Biochemist: The target is the sulfur carrier protein ThiS from Frankiaceae: MVDRPPPASAPVPTPSRGSGPAQVVVNGAVRAVADGQPLPDLLVELGLRPGSVVVERNGVALIPSELSGVRLADGDILEIVRAVAGG

The starting antibody Fv, numbered sequentially along each chain, is: VH: EVQLVQSGAEVKKPGDSLKISCKGSGYTFTSYGIGWVRQKPGKGLEWMGIIYPVVSRSRYSPSSLGQVSISVDKSISTAYLQWSSLKASDTAMYYCARLDVSGTDVFIFRYYAYWGQGTLVTVSS VL: QSVLTQPPSVSAAPGQKVTISCSGSNSNIGDEGVSWYQQLPETAPKLLIYENNKRPSGIPDRFSGSKSGTSATLGITGLQTGDEADYYCGTFDFSLSAYVFGTGTKVTVL

A model of the two together, with the target as the first chain:
């Protein structure tokens, strides 16, 4: 079954998103990204402000100043949550 | 129809190795994570970890890290949970479950919608 | 201490209502969606509620879920003997980078 969903709260799984040769996992969902894609660009694609989130990459929490220098690699596992005080 | 079929019950002794399996069918296996959940006799559910077949990488709960190995063989749509040296305290029912996600890319909800039937592992002298 | 705490048991007569609380924190329920799982005796868990308050196909509307702050609640109305089971909340915990289940609640129909 092809998982080409719109953005929504639908229960249907959307395991593959984006395009590109690298595969990453974002909050448990599989997503294709460009090899070496800057993390801030992914955040913008997700509708997030880079300053409004906390990101953990491969088990390591990133401090805010590190976000702009992170480039996504095949196999990255990301956990992204909104910052409590950011609003 | 989505199915997760687990390997049969095991009776083992302390120190034995063991590898149990979870075969997924009825869906694109590489599109979803497979979690492992332990339930010791008379106790609640305990999440042990997950593997993402697309990237063949695992994440573990703090209590499971270094205690078990989660792996996958994508060619046969099968995930594994493996011990190198079983302990009596490993006696439990072990479930695999498929991680489903929903919602928008910003607000991803994750939950286990499909479960295997369980593999009872008994470790005794 | 358990990350997600539930009462050990609740009971009520057939036809009545029970509620089951699940107490968490900002690192889990406060920021993540909550699901509920039913485990009937000698069976695998089954998804009962997802996205805080949604029911999968086949789950009757007498099962309901809600979330407020760092706590979640499962409601069961019209209690039936077939509802005797253990119930677990579940969610992702960002601080642990791990999924967590609640401590579990046994529902007994009197």
């Amino acid at each position: 079954m092809v998982d080409r969903p719109p953005p929504a709260s639908a229960p249907v799984p959307t395991p593959s998103r984006g395009s590109g040769p690298a595969q990453v996992v974002v909050n448990g969902a599989v997503r294709a990204v460009a090899d070496g894609q800057p993390l801030p660009d992914l955040l913008v694609e997700l509708g997030l402000r880079p300053g409004s989130v906390v990101v953990e990459r491969n088990g390591v929490a990133l401090i805010p100043s590190e976000l702009s220098g992170v480039r996504l690699a095949d196999g990255d596992i990301l956990e992204i949550v909104r910052a409590v005080a950011g609003g | 129809e989505v199915q997760l079929v687990q390997s049969g019950a095991e009776v083992k002794k302390p120190g034995d190795s063991l590898k149990i399996s979870c075969k997924g069918s009825g869906y694109t296996f590489t599109s979803y994570g497979i979690g492992w959940v332990r339930q010791k006799p008379g106790k609640g559910l305990e999440w042990m970890g997950i593997i993402y077949p697309v990237v063949s990488r695992s994440r573990y709960s703090p209590s499971s890290l270094g205690q078990v190995s989660i792996s996958v063989d994508k060619s046969i749509s099968t995930a594994y949970l493996q011990w190198s040296s079983l302990k009596a305290s490993d006696t439990a029912m072990y479930y695999c479950a498929r991680l489903d996600v929903s919602g928008t890319d910003v607000f991803i909800f994750r939950y286990y919608a499909y479960w295997g039937q369980g593999t009872l592992v008994t470790v005794s002298s | 201490q358990s990350v997600l705490t539930q009462p050990p048991s609740v009971s009520a007569a057939p036809g009545q209502k029970v509620t089951i609380s699940c107490s968490g924190s900002n690192s889990n329920i406060g920021d993540e969606g909550v699901s509920w799982y039913q485990q009937l005796p000698e069976t695998a868990p089954k998804l009962l509620i997802y996205e805080n308050n949604k029911r999968p196909s086949g789950i009757p509307d007498r099962f309901s879920g809600s979330k407020s702050g760092t706590s979640a609640t499962l409601g069961i109305t019209g209690l039936q003997t077939g509802d005797e089971a253990d119930y677990y909340c579940g969610t992702f915990d960002f601080s642990l980078s791990a999924y967590v289940f609640g401590t579990g609640t046994k529902v007994t129909v009197l």

Structural biologist: All structures and binding changes here are computed predictions, not lab measurements.

Biochemist: Is the variant with heavy arginine 59 to lysine and heavy valine 106 to isoleucine worth pursuing for binding?

Structural biologist: Yes, it is predicted to bind better and becomes the current lead. In CDR-H2, Lys59 keeps arginine's contact with target Ile77 and adds a salt bridge to target Glu79. In CDR-H3, the larger Ile106 reaches target Leu46 as well as Leu48, and its backbone hydrogen-bonds to target Asn27. Either mutation could help, and the pose also shifts.

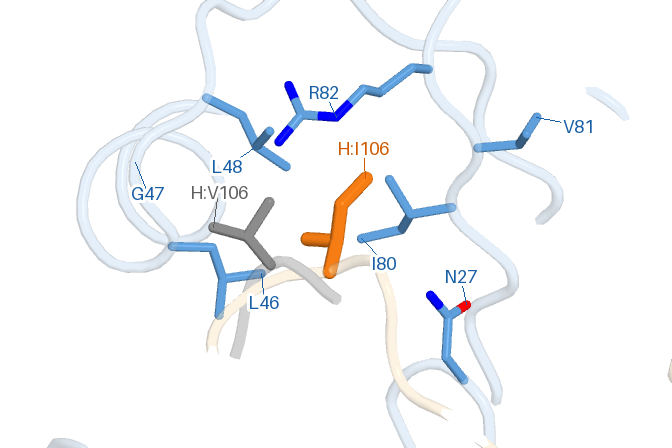
Heavy valine 106 to isoleucine near target Asn27, Leu46 and Leu48, with the old side chain gray, the new orange and target residues blue. Here and below, any dashes link polar atoms that lie close in one sampled model; the text counts only contacts that most of the models share.

Biochemist: With heavy lysine 59 to arginine and heavy phenylalanine 107 to aspartate, would it lose grip?

Structural biologist: Yes, its predicted grip loosens. Arg59 gives up the bridge to target Glu79. In CDR-H3, Phe107 lay against target Arg82, whereas Asp107 finds no steady partner. Both losses may count.

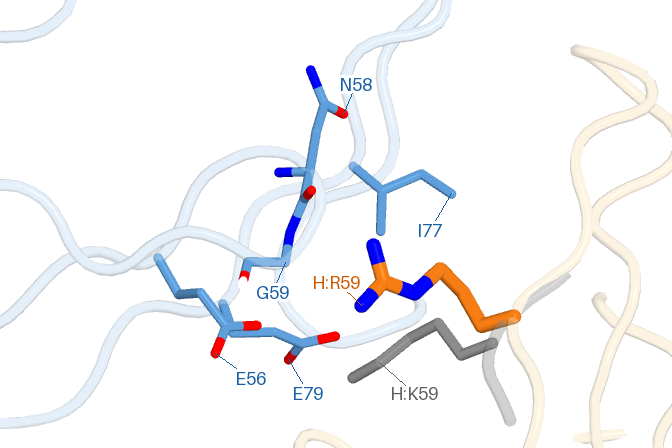
Heavy lysine 59 to arginine near target Ile77 and Glu79.

Biochemist: How do heavy arginine 57 to histidine, light aspartate 31 to valine and light serine 97 to histidine change affinity?

Structural biologist: They are predicted to lower it sharply. In CDR-H2, His57 loses arginine's hydrogen bonds to target Asn58 and the Gly75 backbone. In CDR-L1, Val31 meets target Val81 more fully, while His97 in CDR-L3 retains a hydrogen bond to target Glu56. The lost bonds or histidine's bulk at light 97 might matter, but neither is isolated.

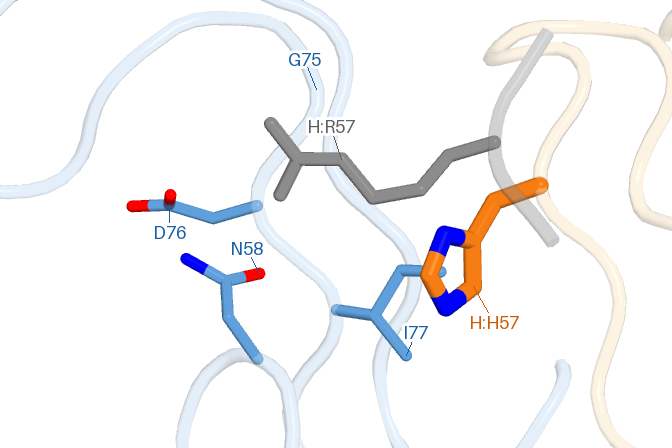
Heavy arginine 57 to histidine near target Asn58, Gly75 and Ile77.

Biochemist: Is heavy aspartate 105 to threonine, with heavy phenylalanine 107 to aspartate and light phenylalanine 92 to tryptophan, worth pursuing?

Structural biologist: Not for binding, which is predicted to stay about level. Within CDR-H3, the salt bridge to target Arg82 passes from Asp105 to Asp107, and Thr105 contacts target Leu46 and Asn27. Trp92 in CDR-L3 touches target Glu79 as phenylalanine did, while heavy Lys59 swaps Glu79 for target Glu56. Gains and losses may cancel.

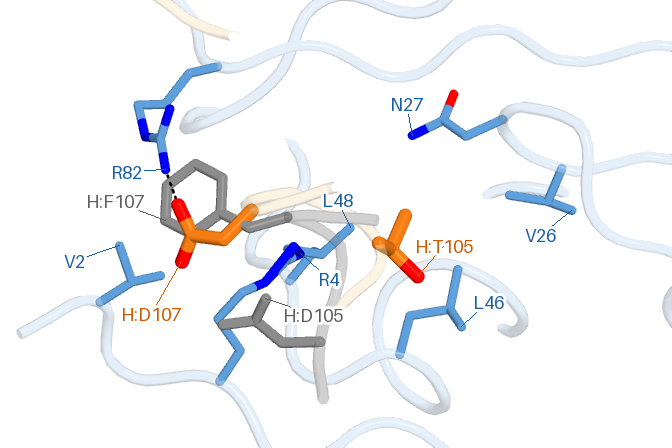
Heavy aspartate 105 to threonine and phenylalanine 107 to aspartate near target Asn27, Leu46 and Arg82, with the old binder overlaid on the new pose.

Biochemist: Would heavy tyrosine 52 to histidine and heavy glycine 103 to leucine cost it grip?

Structural biologist: Yes, the modelled grip weakens. Tyr52 in CDR-H2 spans target Val25, Gly28 and Ile77; the smaller, more polar histidine reaches only Val25. Leu103 in CDR-H3 merely grazes target Ala29, apparently too little to compensate.

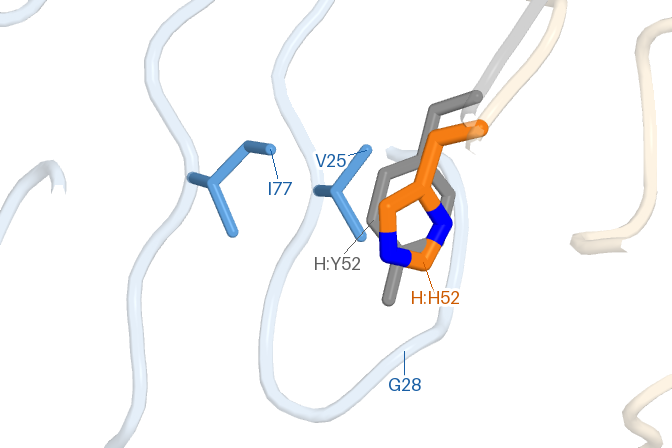
Heavy tyrosine 52 to histidine near target Val25, Gly28 and Ile77.

Biochemist: What happens to affinity with heavy aspartate 105 to threonine, phenylalanine 107 to aspartate and isoleucine 108 to serine?

Structural biologist: Predicted affinity rises, and the current lead takes all three. Asp107 again takes over the bridge to target Arg82. Thr105 nestles against target Val26 and Leu46, its backbone bonding to target Asn27. Ser108, like isoleucine, only skims the target. The earlier variant with this 105/107 pair had light Trp92 and heavy Ile108, so either difference could explain the contrast.

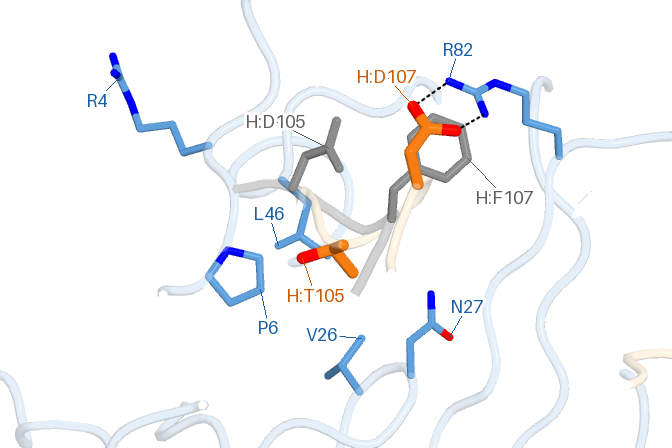
Heavy aspartate 105 to threonine and phenylalanine 107 to aspartate near target Val26, Asn27, Leu46 and Arg82.

Biochemist: Is heavy tyrosine 32 to threonine with light aspartate 31 to isoleucine worth pursuing?

Structural biologist: Yes, predicted binding improves, and both join the current lead. In CDR-H1, Tyr32 had no stable contact by this point, and threonine brushes target Val30. Light Ile31 rests against target Val81, which aspartate hardly reached. That hydrophobic match plausibly helps, though the pose moves too.

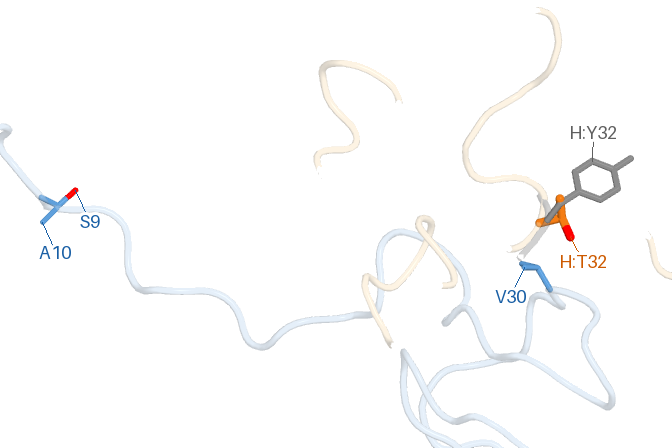
Heavy tyrosine 32 to threonine near target Val30.

Biochemist: Would it lose grip with heavy tyrosine 52 to valine, arginine 57 to glutamine and arginine 110 to histidine?

Structural biologist: Yes, its predicted grip loosens greatly. The variant has no reliable placement, so its contacts are unknown. It gives up the Tyr52 ring, the hydrogen-bonding Arg57 and, in CDR-H3, the Arg110 that bridged to target Glu79.

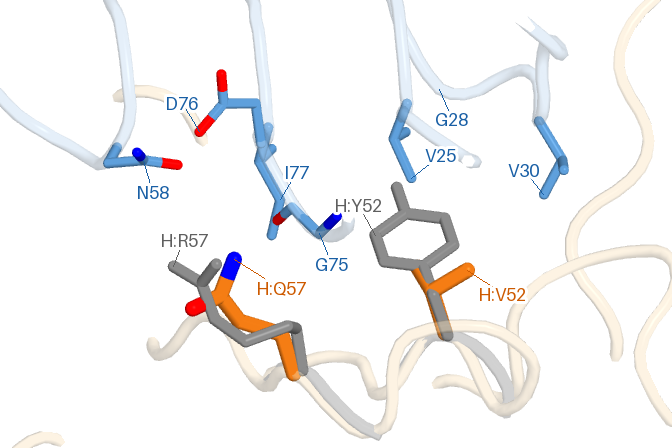
Heavy arginine 57 to glutamine and tyrosine 52 to valine, overlaid on the earlier pose near target Val25, Gly75 and Ile77.

Biochemist: How do heavy tyrosine 52 to aspartate and heavy aspartate 107 to glycine affect affinity?

Structural biologist: Predicted affinity falls steeply, again without a trustworthy pose. A charge would presumably suit target Val25 and Ile77 poorly, and glycine cannot bridge to target Arg82.

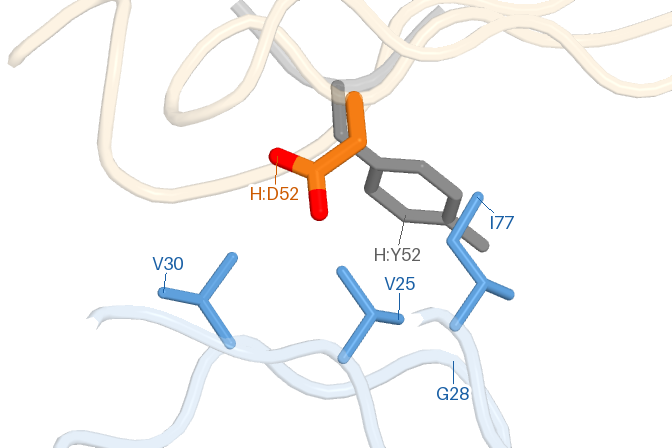
Heavy tyrosine 52 to aspartate, overlaid on the earlier pose near target Val25, Gly28 and Ile77.

Biochemist: Is heavy valine 54 to serine with heavy arginine 57 to serine worth pursuing?

Structural biologist: Not for binding; the prediction is essentially unchanged. Ser54 in CDR-H2 makes lighter contact with target Gln23 and Val30. Ser57 loses the bond to target Asn58 but keeps the one to the Gly75 backbone and touches target Ile77. Arginine seems dispensable here.

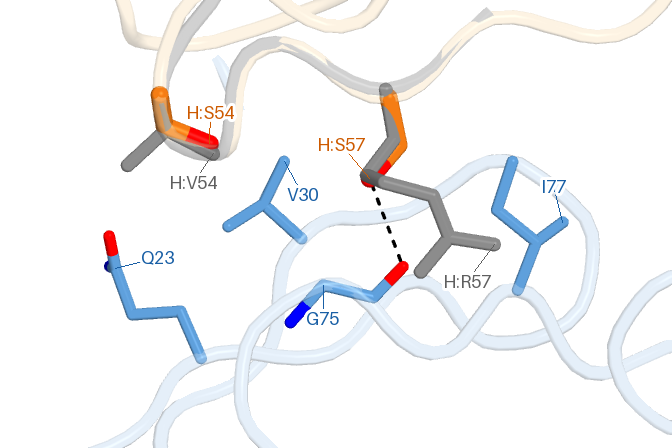
Heavy arginine 57 and valine 54, each to serine, near target Gln23, Val30, Gly75 and Ile77, with the old binder overlaid on the new pose.

Biochemist: Would heavy threonine 32 to leucine, heavy serine 108 to aspartate and light phenylalanine 94 to glycine loosen its grip?

Structural biologist: Yes, the predicted loss is large. Phe94 in CDR-L3 covered target Glu79 and Val81; glycine scarcely reaches Val81. Leu32 has no steady contact, Asp108 stays marginal, and heavy Thr105 loses its bond to target Asn27 as the pose shifts. The missing ring is a plausible contributor.

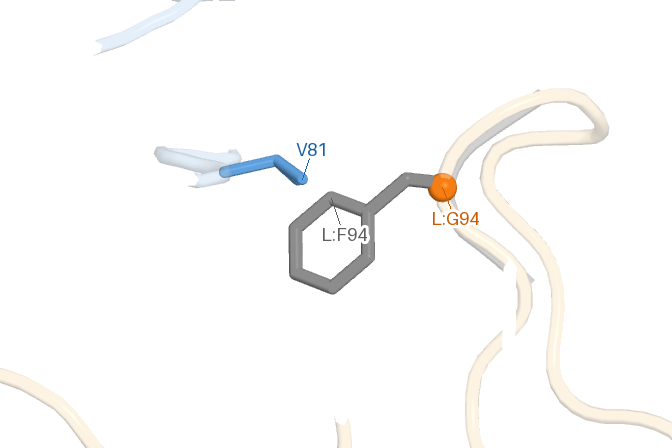
Light phenylalanine 94 to glycine near target Val81, with the old binder overlaid on the new pose.

Biochemist: How do heavy arginine 57 to valine and heavy threonine 105 to isoleucine change affinity?

Structural biologist: They leave predicted affinity about the same. Val57 trades hydrogen bonding for close contact with target Gly75 and Ile77. Ile105 preserves threonine's contacts with target Val26 and Leu46 and its backbone bond to Asn27, suggesting the hydroxyl is unnecessary.

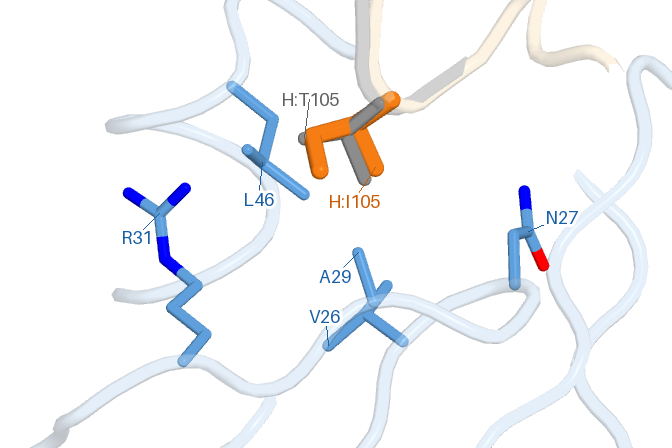
Heavy threonine 105 to isoleucine near target Val26, Asn27 and Leu46.

Biochemist: Is heavy aspartate 107 to proline, with heavy arginine 110 to glutamine and light serine 97 to glutamate, worth pursuing?

Structural biologist: No, it is predicted to bind far worse. The salt bridges from 107 to target Arg82 and from 110 to target Glu79 vanish, although Gln110 bonds to the target Asn27 backbone. Glu97 puts a negative charge beside target Glu56, serine's former hydrogen-bond partner. Each change looks electrostatically unfavorable.

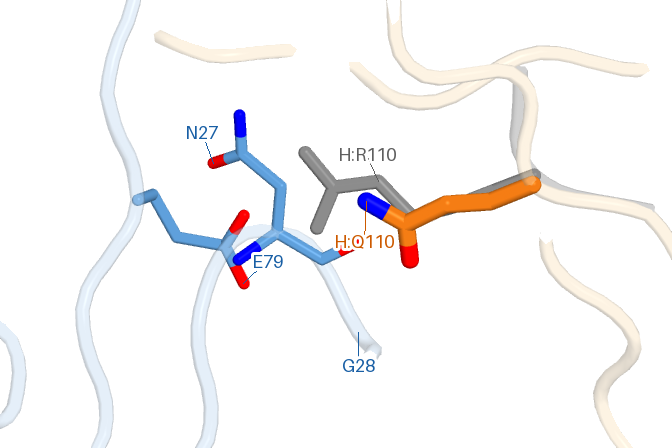
Heavy arginine 110 to glutamine near target Asn27 and Glu79, with the old binder overlaid on the new pose.

Biochemist: With heavy threonine 32 to tyrosine and heavy valine 101 to asparagine, would it lose grip?

Structural biologist: Yes, a looser grip is expected. Tyr32 forfeits the faint contact with target Val30. Val101 in CDR-H3 sat against target Gly28 and Ala29; asparagine keeps Ala29 and bonds to the target Asn27 backbone. That bond may not repay the cost of shielding a polar group from water.

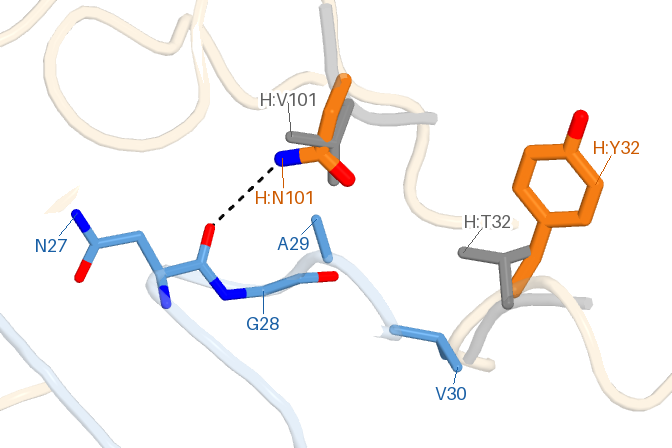
Heavy valine 101 to asparagine and threonine 32 to tyrosine near target Asn27, Gly28, Ala29 and Val30.

Biochemist: What do heavy arginine 110 to tyrosine and light phenylalanine 92 to histidine do to affinity?

Structural biologist: They lower predicted affinity greatly. Tyr110 hydrogen-bonds to target Glu79 and the backbone of target Asn27 and Gly28, but its salt bridge is gone. His92 still touches Glu79. Neutral hydrogen bonds may be a poor substitute for charge, though histidine could contribute.

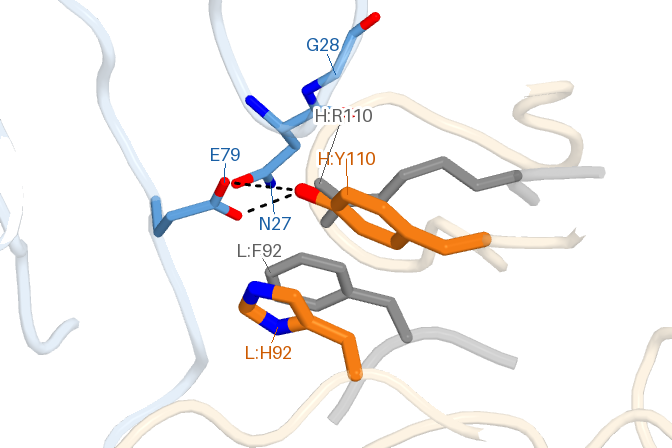
Heavy arginine 110 to tyrosine and light phenylalanine 92 to histidine near target Asn27, Gly28 and Glu79.

Biochemist: Is heavy leucine 99 to lysine with light phenylalanine 94 to aspartate worth pursuing?

Structural biologist: No, predicted binding is much weaker. Lys99 in CDR-H3 still meets target Gly28 but gains no salt bridge. Asp94 keeps target Val81 and loses Glu79. Both replace hydrophobic side chains with unpaired charges, which is probably costly.

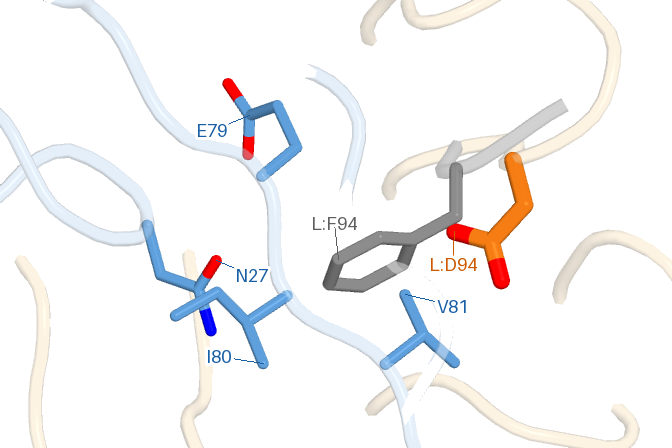
Light phenylalanine 94 to aspartate near target Glu79 and Val81.

Biochemist: Would heavy arginine 57 to leucine and light glycine 33 to glutamate weaken its grip?

Structural biologist: Yes, severely, in the prediction. Leu57 touches target Gly75 without arginine's hydrogen bonds, but the valine variant tolerated that loss. Light 33, in CDR-L1, has no steady target contact before or after. These contacts don't explain so large a drop.

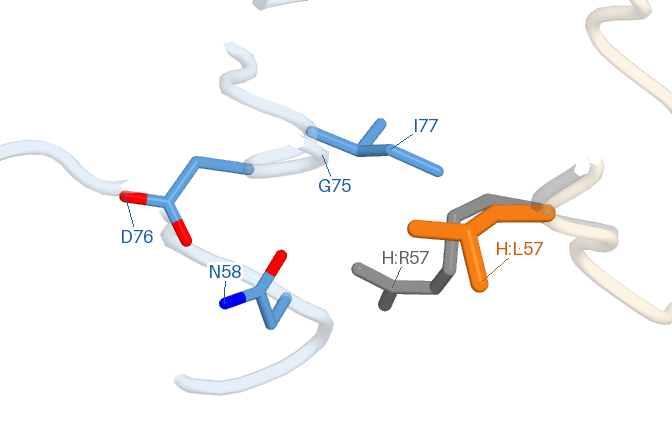
Heavy arginine 57 to leucine near target Asn58 and Gly75.

Biochemist: How do heavy threonine 105 to glutamate and heavy aspartate 107 to tyrosine change affinity?

Structural biologist: Predicted affinity drops. Glu105 gains a salt bridge to target Arg31 but leaves target Val26, and Tyr107 leans on target Arg82 without pairing its charge. As the pose shifts, heavy Ile106 loses target Ile80, Val81 and Arg82. The new bridge apparently cannot compensate.

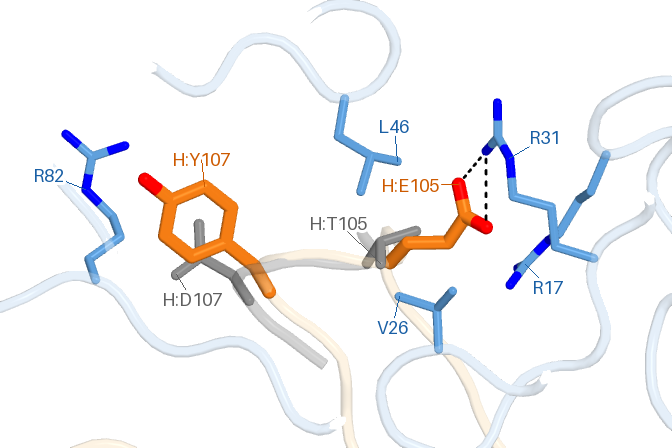
Heavy threonine 105 to glutamate and aspartate 107 to tyrosine near target Val26, Arg31 and Arg82, with the old binder overlaid on the new pose.

Biochemist: Which design is best overall?

Structural biologist: The current lead, with heavy Thr32, Lys59, Thr105, Ile106, Asp107 and Ser108 plus light Ile31. It has a confidently modelled interface and is predicted to bind far better than the start: VH: EVQLVQSGAEVKKPGDSLKISCKGSGYTFTSTGIGWVRQKPGKGLEWMGIIYPVVSRSKYSPSSLGQVSISVDKSISTAYLQWSSLKASDTAMYYCARLDVSGTTIDSFRYYAYWGQGTLVTVSS VL: QSVLTQPPSVSAAPGQKVTISCSGSNSNIGIEGVSWYQQLPETAPKLLIYENNKRPSGIPDRFSGSKSGTSATLGITGLQTGDEADYYCGTFDFSLSAYVFGTGTKVTVL

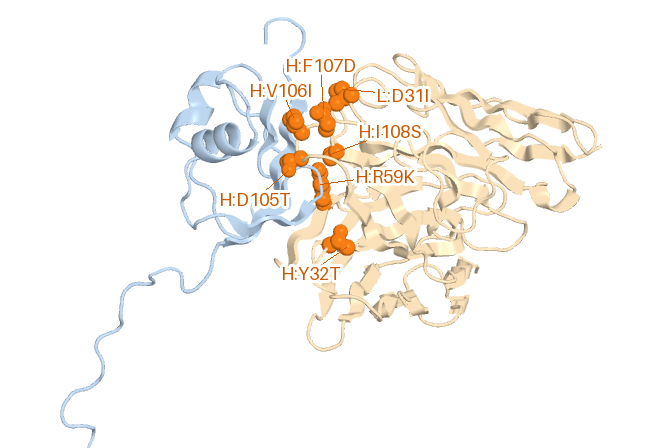
The final complex, with the target pale blue, the binder pale orange and side chains that differ from the start as orange spheres.

Biochemist: What does this target want from a binder?

Structural biologist: Mutations came in groups, so individual roles are inferred. The predictions favor hydrophobic coverage: heavy Tyr52 over target Val25 and Ile77, heavy Leu99 and Val101 at target Gly28, and heavy Ile106 with light Ile31 and Phe94 around target Val81. Heavy 105 accepts threonine or isoleucine beside target Val26 and Leu46.

They also favor matched charges: heavy Lys59 and Arg110 toward target Glu79, and heavy Asp107 toward target Arg82, provided heavy 105 is uncharged. Light Ser97 offers target Glu56 a small, neutral partner. Heavy 54 and 57 appear more forgiving.

The predictions argue against shrinking the rings at heavy 52 or light 94, removing the charge at heavy 110, putting charges into hydrophobic contacts, or placing an acid beside target Glu56.